The target is riboflavin biosynthesis protein PYRD, chloroplastic, from Chlorophyta.

Target sequence: MVAAGPRARGPRGTTRACQAQASPGGSHEAQMMRKALGLAERARGKTHPNPMVGCVIVRDGQVIGEGFHPAAGQPHAEVFALRAAGNKAEGATAYVTLEPCNHYGRTPPCSLALVTAGVSRVVVGMEDPNPLVSGTGIQTLKDNGIEVVVGVEEEACRELNVDFIERMMQERESGE

Starting minibinder sequence: MITFKNSHEEAEEAIRKAIEEHPDEDFHVSDDGRLWPVLDRDEDDEIVDGMNIYIDSDGDSHLLFFEVN

Folding the sequences together gives this model.
């Protein structure tokens, strides 16, 4: 009878053969936001004074709707994506490159559209750089029980709209 | 003929009225600010379907999809 101690297998099993570091860009959320960025890019040069915005709607791991803001005066990206998704958007996740707008005007308030569609989660690339409205769209989503994640691919989302951000910063200096 | 894929009688009537009164617009906010039709058109500029956000008389929002047959 040999009472060999079974404790020879200590924490050495924590050495990982895949010590290669995971790329942040490999996550599903980052991949979907990059898809939204690619959609937004299609409107480069056409949206002034509005920012370029892209949106994808994902349900059960599948893209069920895509959209981008094609020009000033046209509906926003979220509206096109929701229209493409149809009634399947309930419970889905929306990936949007810029915080959904919260104001009533000639275009639908995108926060209202997302709430009304019943999406369960919204992933936002960047907050609206306008300090007068920043955070308001996100707050409306949260107030209606929607989970909100902010900052996925944020640097790329900011780079997309550097001219828009600079203009908002100038207006902040002159207006408050 | 407009066929709604999901049903709400008040919203359906508001949408039909907006299309009748503003047939040439791709996007129209009703005078009371409660309806946002987003329309698709074919290459002959005829409405073929749409998505609408409607705020009903109780203050509840609705998202309706329709086709024109």
């Amino acid at each position: 009878m040999v009472a060999a101690g079974p404790r020879a297998r200590g924490p050495r099993g924590t050495t990982r053969a895949c010590q290669a570091q995971a790329s942040p860009g490999g996550s599903h959320e980052a991949q979907m936001m990059r898809k939204a960025l690619g959609l937004a890019e299609r409107a480069r040069g056409k949206t002034h004074p509005n920012p370029m915005v892209g949106c994808v709607i994902v349900r059960d791991g599948q893209v069920i709707g895509e959209g981008f803001h094609p020009a000033a005066g046209q509906p926003h990206a979220e509206v096109f994506a929701l229209r493409a998704a149809g009634n399947k958007a309930e419970g889905a996740t929306a990936y949007v490159t810029l915080e959904p707008c919260n104001h009533y005007g000639r275009t639908p308030p995108c926060s209202l559209a997302l709430v009304t569609a019943g999406v369960s989660r919204v992933v936002v690339g960047m907050e609206d750089p306008n300090p007068l409205v920043s955070g308001t769209g996100i707050q409306t989503l949260k107030d209606n029980g929607i989970e909100v994640v902010v900052g996925v691919e944020e640097e790329a989302c900011r780079e997309l709209n550097v001219d828009f951000i600079e203009r908002m910063m100038q207006e902040r200096e002159s207006g408050e | 003929m407009i066929t709604f894929k999901n049903s709400h009688e008040e919203a359906e009537e508001a949408i039909r009225k907006a299309i009748e009164e503003h047939p040439d617009e791709d996007f129209h906010v009703s005078d009371d600010g409660r309806l946002w039709p987003v329309l698709d058109r074919d290459e002959d500029d005829e409405i073929v379907d749409g998505m609408n956000i409607y705020i009903d008389s109780d203050g509840d929002s609705h998202l309706l999809f329709f086709e024109v047959n």

Every structure and effect reported here comes from computational prediction rather than measurement.

## Mutant 1

I55W and H62S alter binder strands 3 and 4. The starting design, the first incumbent, has no reliable placement on the target, so neither original residue has assignable contacts. The predicted outcome is a loss of affinity. The mutant also lacks a reliable placement, leaving the loss unexplained.

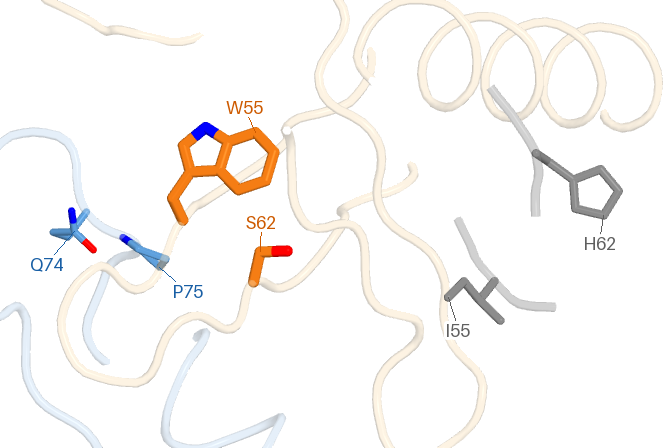
I55W and H62S near target Gln74 and Pro75, with the old binder laid onto the new pose, old side chains gray, new ones orange and target residues blue. Throughout, dashed lines are the polar contacts of just the one model drawn; the description keeps to bonds found in a majority of the models.

## Mutant 2

K5L, S7E and F27M change loop residues, and V38I changes strand 2, again with no defined prior contacts. With these replacements, predicted affinity rises, and the mutant becomes the incumbent.

Binder Met27 lies against target Gln74, Pro75 and Thr107, and binder Ile38 against target Val79 and Pro108. Binder Leu5 only grazes target Asn87, while binder Glu7 makes no consistent contact. Nonpolar packing at 27 and 38 plausibly helps, although no replacement is isolated.

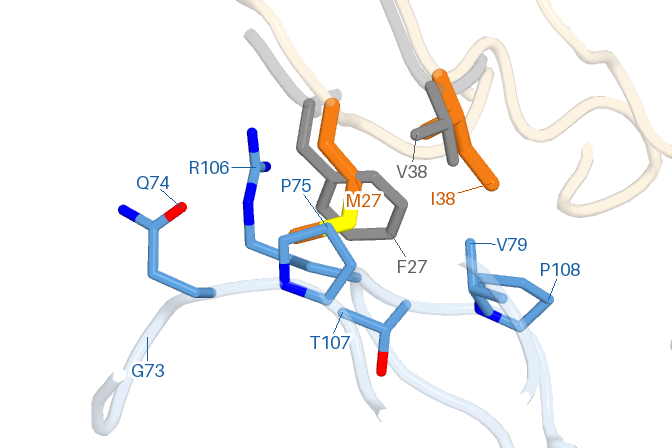
F27M and V38I with target Gln74, Pro75, Val79, Thr107 and Pro108.

## Mutant 3

I55L and H62D replace strand residues that lightly touch target Leu112 and Thr116, respectively. Predicted affinity stands far below that of the incumbent. The binder no longer docks reliably, which such marginal contacts do not readily explain.

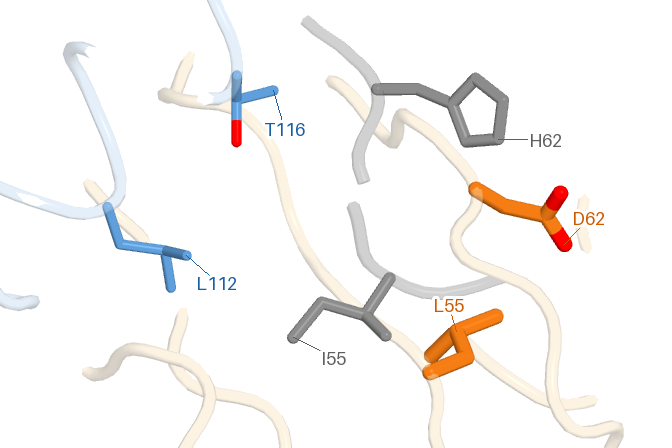
I55L and H62D with target Leu112 and Thr116.

## Mutant 4

On strand 3, D49N replaces an aspartate salt-bridged to target Arg83, and I55T an isoleucine that brushes target Leu112. The modelled binding outcome, relative to the incumbent, is a loss. No dependable pose emerges. Neutralizing the aspartate may be responsible, but the more polar threonine could also contribute.

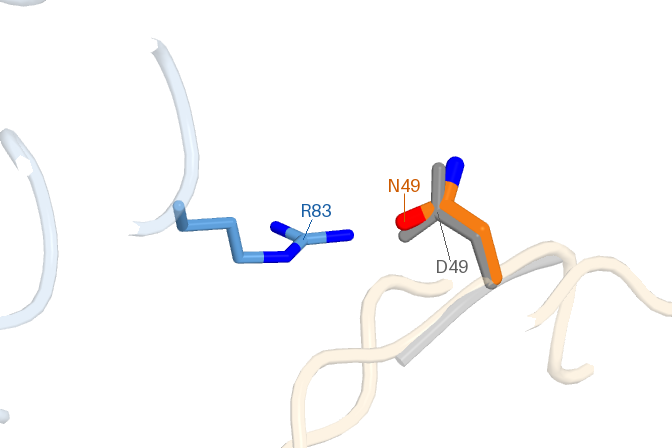
D49N with target Arg83, the mutant laid onto the earlier pose.

## Mutant 5

This mutant combines H28S, W36E, I55L and L63A. On strand 2, binder Trp36 contacts target Tyr104, Thr107, Pro108 and Leu112 and hydrogen-bonds to the Gly105 backbone. Binder His28, in a loop, and Ile55 graze target Arg106 and Leu112, respectively, while Leu63 on strand 4 meets target Ala117.

The prediction is a probable large impairment, with no settled pose. Exchanging a broad aromatic ring for a carboxylate is a likely cause, though the four effects cannot be separated.

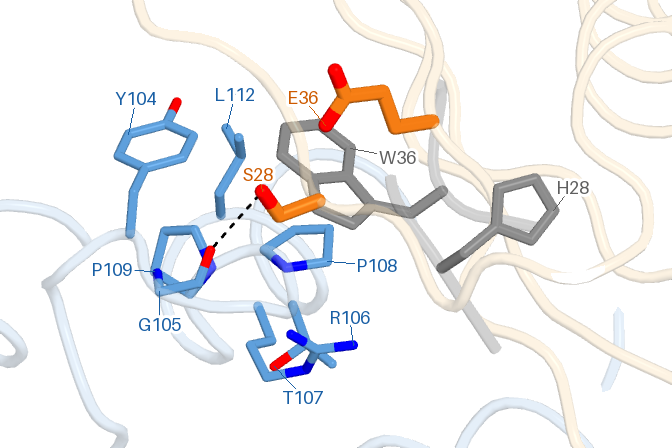
W36E and H28S with target Tyr104 through Pro109 and Leu112.

## Mutant 6

L5I, D40S, G50N and I53R come together. Binder Asp40 on strand 2 forms a salt bridge with target Arg83, and Ile53 on strand 3 rests against target Pro108, Leu112 and Ala113. Binder Leu5 skims target Asn87, and binder Gly50 has no steady partner.

The predicted result is a loss of affinity, and the placement becomes uncertain. Removing an ion pair and putting charge on a nonpolar patch are both plausible costs.

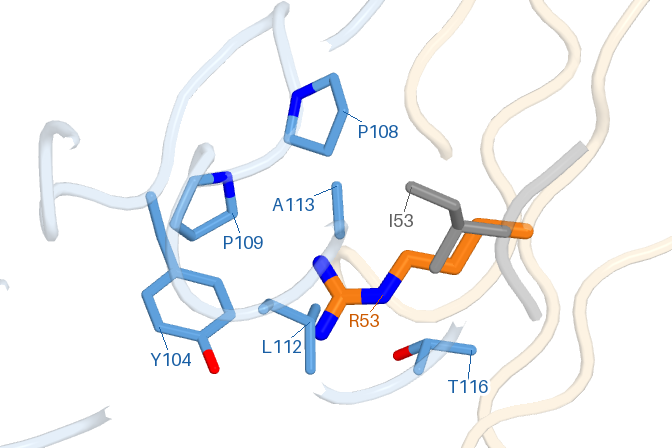
I53R with target Pro108, Leu112 and Ala113, the mutant laid onto the earlier pose.

## Mutant 7

M51Q replaces the strand 3 methionine lying across target Val79, Leu82 and Arg83, and L63I the leucine beside target Ala117. With both introduced, computed affinity falls sharply, and no reliable pose remains. A polar amide probably suits the methionine's site poorly, although altered branching at 63 may also matter.

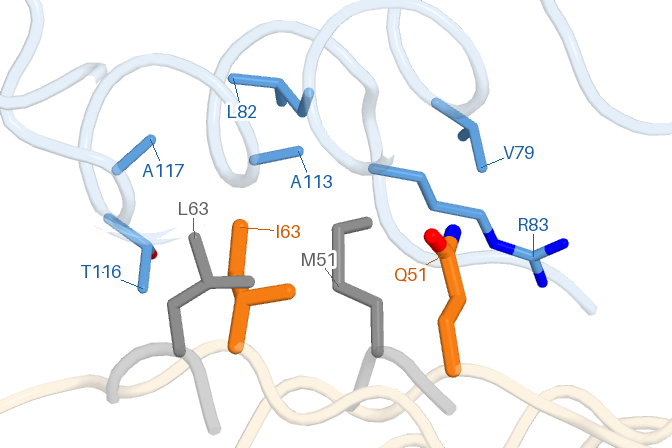
M51Q and L63I with target Val79, Leu82, Arg83 and Ala117.

## Mutant 8

W36A alone replaces the tryptophan that lies along the target loop from Tyr104 to Pro108 and reaches Leu112. Expected affinity stands far below the incumbent's, and the binder loses its defined placement. Alanine can supply neither the indole's surface nor its hydrogen-bond donor, which suggests that this side chain is an anchor.

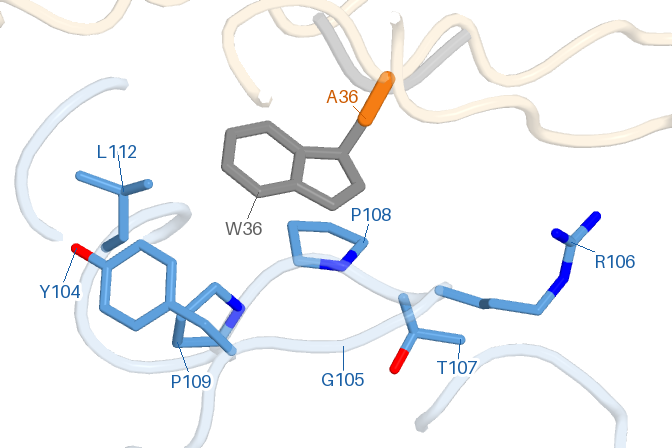
W36A with target Tyr104 through Pro109 and Leu112, the mutant laid onto the earlier pose.

## Mutant 9

M27H changes the loop residue against target Gln74, Pro75 and Thr107, and D40E lengthens the acid paired with target Arg83. The predicted binding outcome is a large gain, and both replacements join the incumbent.

Binder His27 retains contact with target Gln74 and Pro75, hydrogen-bonds to the Gly73 backbone, and uses its own backbone to bond with target Arg106. Binder Glu40 preserves the packing and salt bridge. The added hydrogen bonds may explain the gain, but glutamate's longer reach could share the credit.

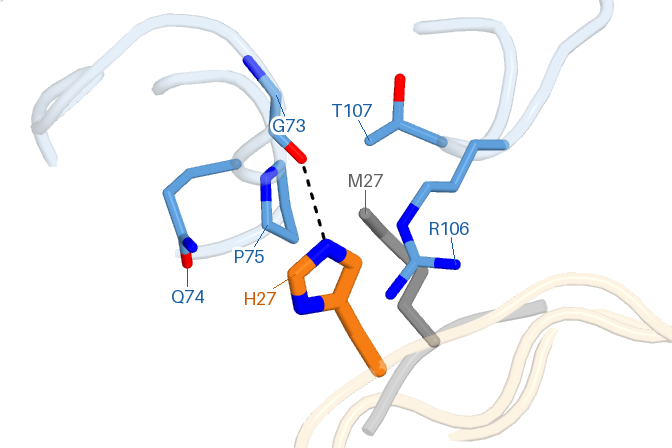
M27H with target Gly73, Gln74, Pro75, Arg106 and Thr107.

## Mutant 10

M51E puts an acid in place of the methionine covering target Val79, Leu82 and Arg83. A severe impairment of binding is predicted, without a trustworthy pose. Despite the nearby arginine, this site appears to need nonpolar packing, probably because a carboxylate is costly to remove from water.

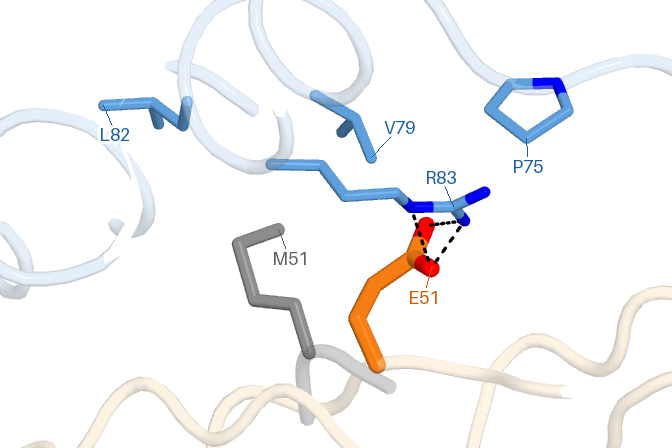
M51E with target Pro75, Val79, Leu82 and Arg83.

## Mutant 11

The replacements are V29D, I53V, S61H and F65S. Binder Val29, in a loop, contacts target Arg106, and binder Ile53 covers target Pro108, Leu112 and Ala113. On strand 4, Ser61 hydrogen-bonds to target Thr116, and Phe65 lies over target Gly86 and Asn87.

The predicted outcome is a large loss of affinity, with no dependable docking. Reduced nonpolar surface and removal of the serine hydroxyl could each contribute.

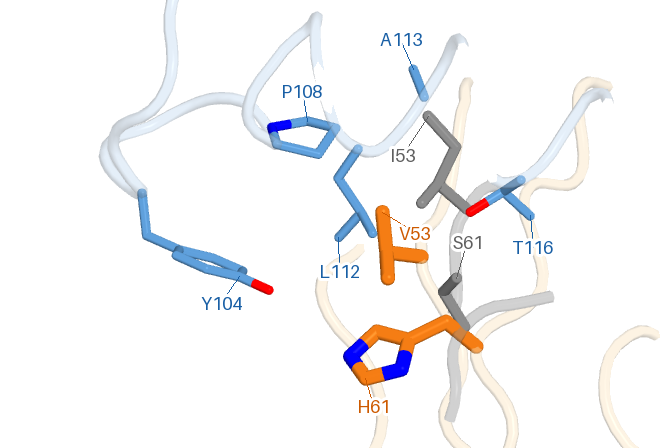
I53V and S61H with target Pro108, Leu112, Ala113 and Thr116.

## Mutant 12

H27W enlarges the loop residue that bonds to target Gly73 and Arg106 and sits against Gln74 and Pro75. With tryptophan introduced, modelled affinity drops steeply, and the pose becomes undefined. The bulkier ring probably cannot reproduce histidine's fit and hydrogen-bond geometry.

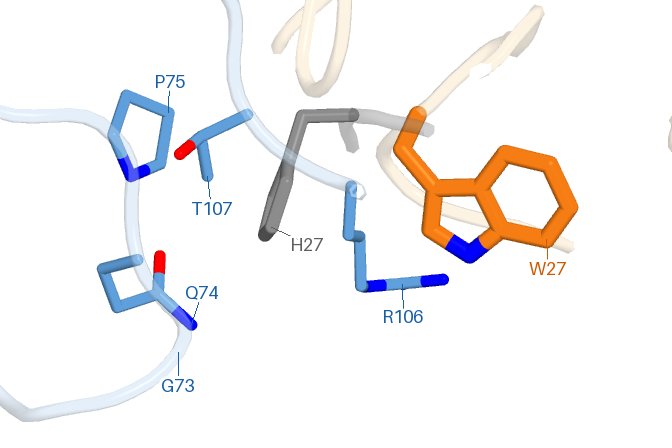
H27W with target Gly73, Gln74, Pro75 and Arg106, the mutant laid onto the earlier pose.

## Mutant 13

M51Y and I53W put aromatics on strand 3, where the original residues cover the target patches around Val79 and Leu112, respectively. Predicted affinity ends up far below the incumbent's. No reliable pose is found, perhaps because one or both rings crowd the target helices.

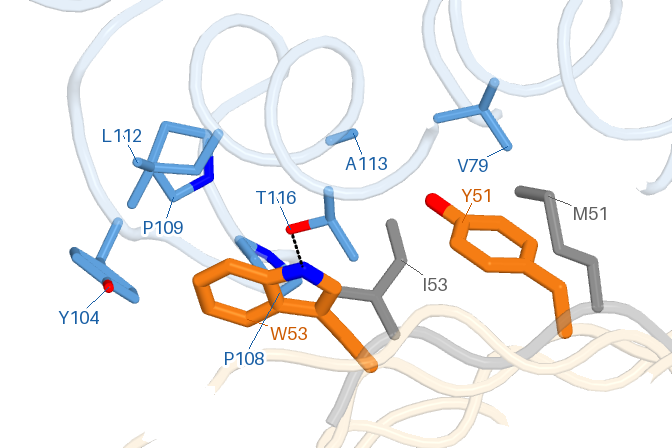
I53W and M51Y with target Val79, Pro108, Leu112 and Ala113.

## Mutant 14

M51F replaces the methionine on target Val79, Leu82 and Arg83, and H62T the histidine grazing target Thr116. Against the incumbent, the computed binding outcome is a loss.

Both new residues keep those partners. Binder Leu63 gains contact with target Thr116, but binder Glu40 stops packing against target Arg83. A rigid ring may fit less well than flexible methionine, though H62T cannot be excluded.

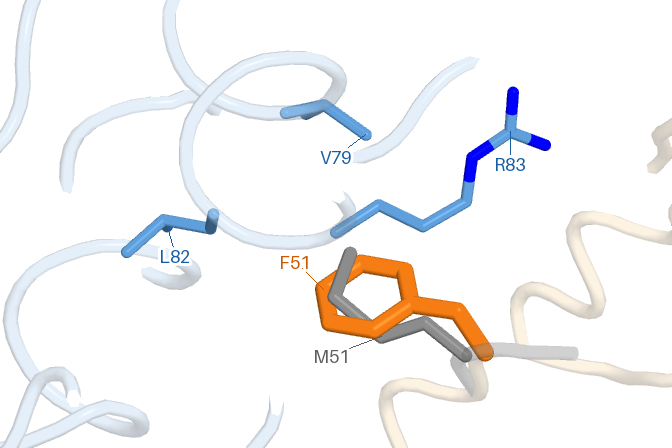
M51F with target Val79, Leu82 and Arg83.

## Mutant 15

I53L moves the branch point of the strand 3 side chain touching target Pro108, Leu112 and Ala113. The prediction is a probable improvement, and this mutant becomes the incumbent.

Binder Leu53 now contacts target Leu112 and Thr116. Binder Ser61 and Leu63 gain packing with target Leu112 and Thr116, respectively, while binder His27 loses its backbone bond to target Arg106. Leucine's shape seems to seat the sheet better against this helix without adding bulk.

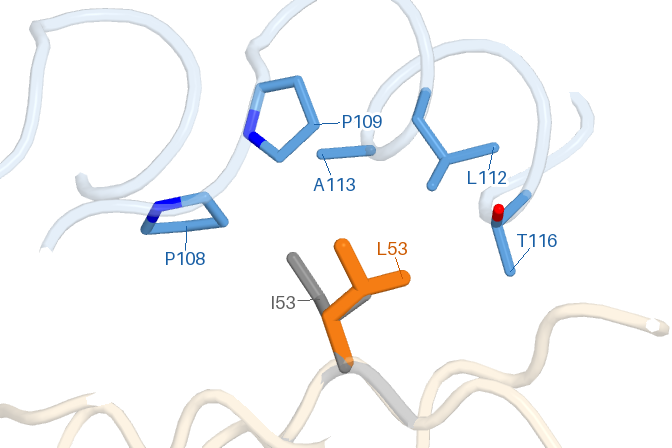
I53L with target Pro108, Leu112, Ala113 and Thr116.

## Mutant 16

E40K reverses the charge paired with target Arg83, and L63Y enlarges the residue on target Thr116 and Ala117. The predicted result is a large loss of affinity.

Binder Lys40 still touches the arginine but forms no salt bridge, and binder Glu25 loses its bridge to target Arg106. Binder Tyr63 additionally reaches target Leu82, and binder Leu53 gains target Ala113. The lost ion pairs probably outweigh this extra packing, although neither replacement is tested alone.

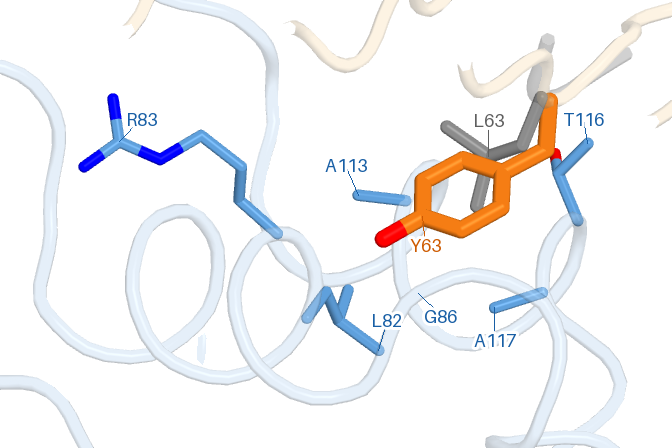
L63Y with target Leu82, Thr116 and Ala117.

## Mutant 17

L39I changes a strand 2 residue whose backbone hydrogen-bonds to target Arg83, and F65L replaces the ring over target Gly86 and Asn87. With this pair, predicted affinity falls substantially.

Binder Ile39 only brushes the arginine, binder Leu65 keeps the ring's partners, and the bridge from binder Glu25 to target Arg106 disappears. Branching near the backbone at 39 may disturb the hydrogen bond, but reduced surface at 65 could also count.

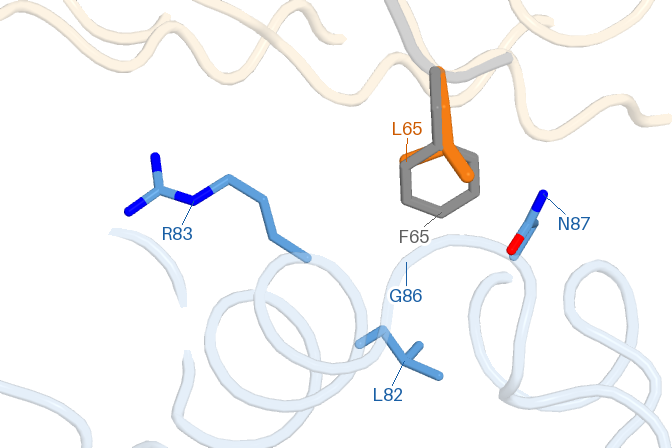
F65L with target Leu82, Arg83, Gly86 and Asn87.

## Final design and target preferences

Mutant 15 is the best design overall, with predicted binding far stronger than at the start and a confidently modelled interface. It carries K5L, S7E, F27H (by way of methionine), V38I, D40E and I53L.

Final sequence: MITFLNEHEEAEEAIRKAIEEHPDEDHHVSDDGRLWPILERDEDDEIVDGMNLYIDSDGDSHLLFFEVN

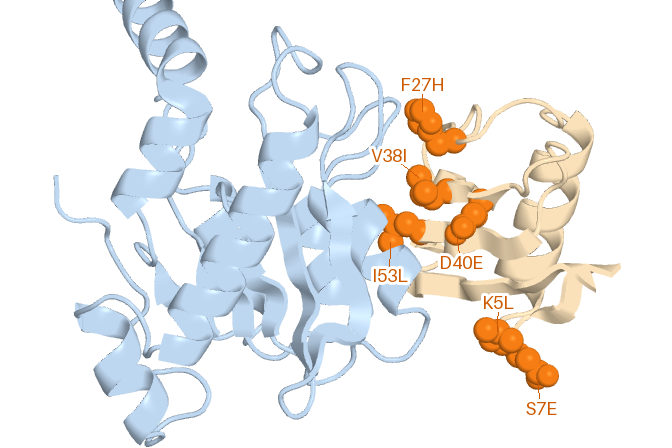
The final complex, with the target pale blue, the binder pale orange and side chains that differ from the start as orange spheres.

The predictions favor a binder sheet with a closely fitted nonpolar face. This means tryptophan at 36 along the target's Tyr104 to Pro109 loop, methionine at 51 across target Val79, Leu82 and Arg83, and leucine at 53 against target Leu112 and Thr116. Binder Val29, Ile38, Ile55, Leu63 and Phe65 extend the packing, though none is tested alone.

Around this face, the favored design has histidine at 27 bonding to target Gly73, serine at 61 bonding to target Thr116, and the backbone at 39 bonding to target Arg83. Acids at 25 and 40 pair with target Arg106 and Arg83, respectively.

The predictions most directly disfavor alanine at 36, glutamate at 51 and tryptophan at 27. Combined replacements also argue, less conclusively, against aromatics at 51 and 53, charge at 53, and removing or reversing the negative charges that face target Arg83.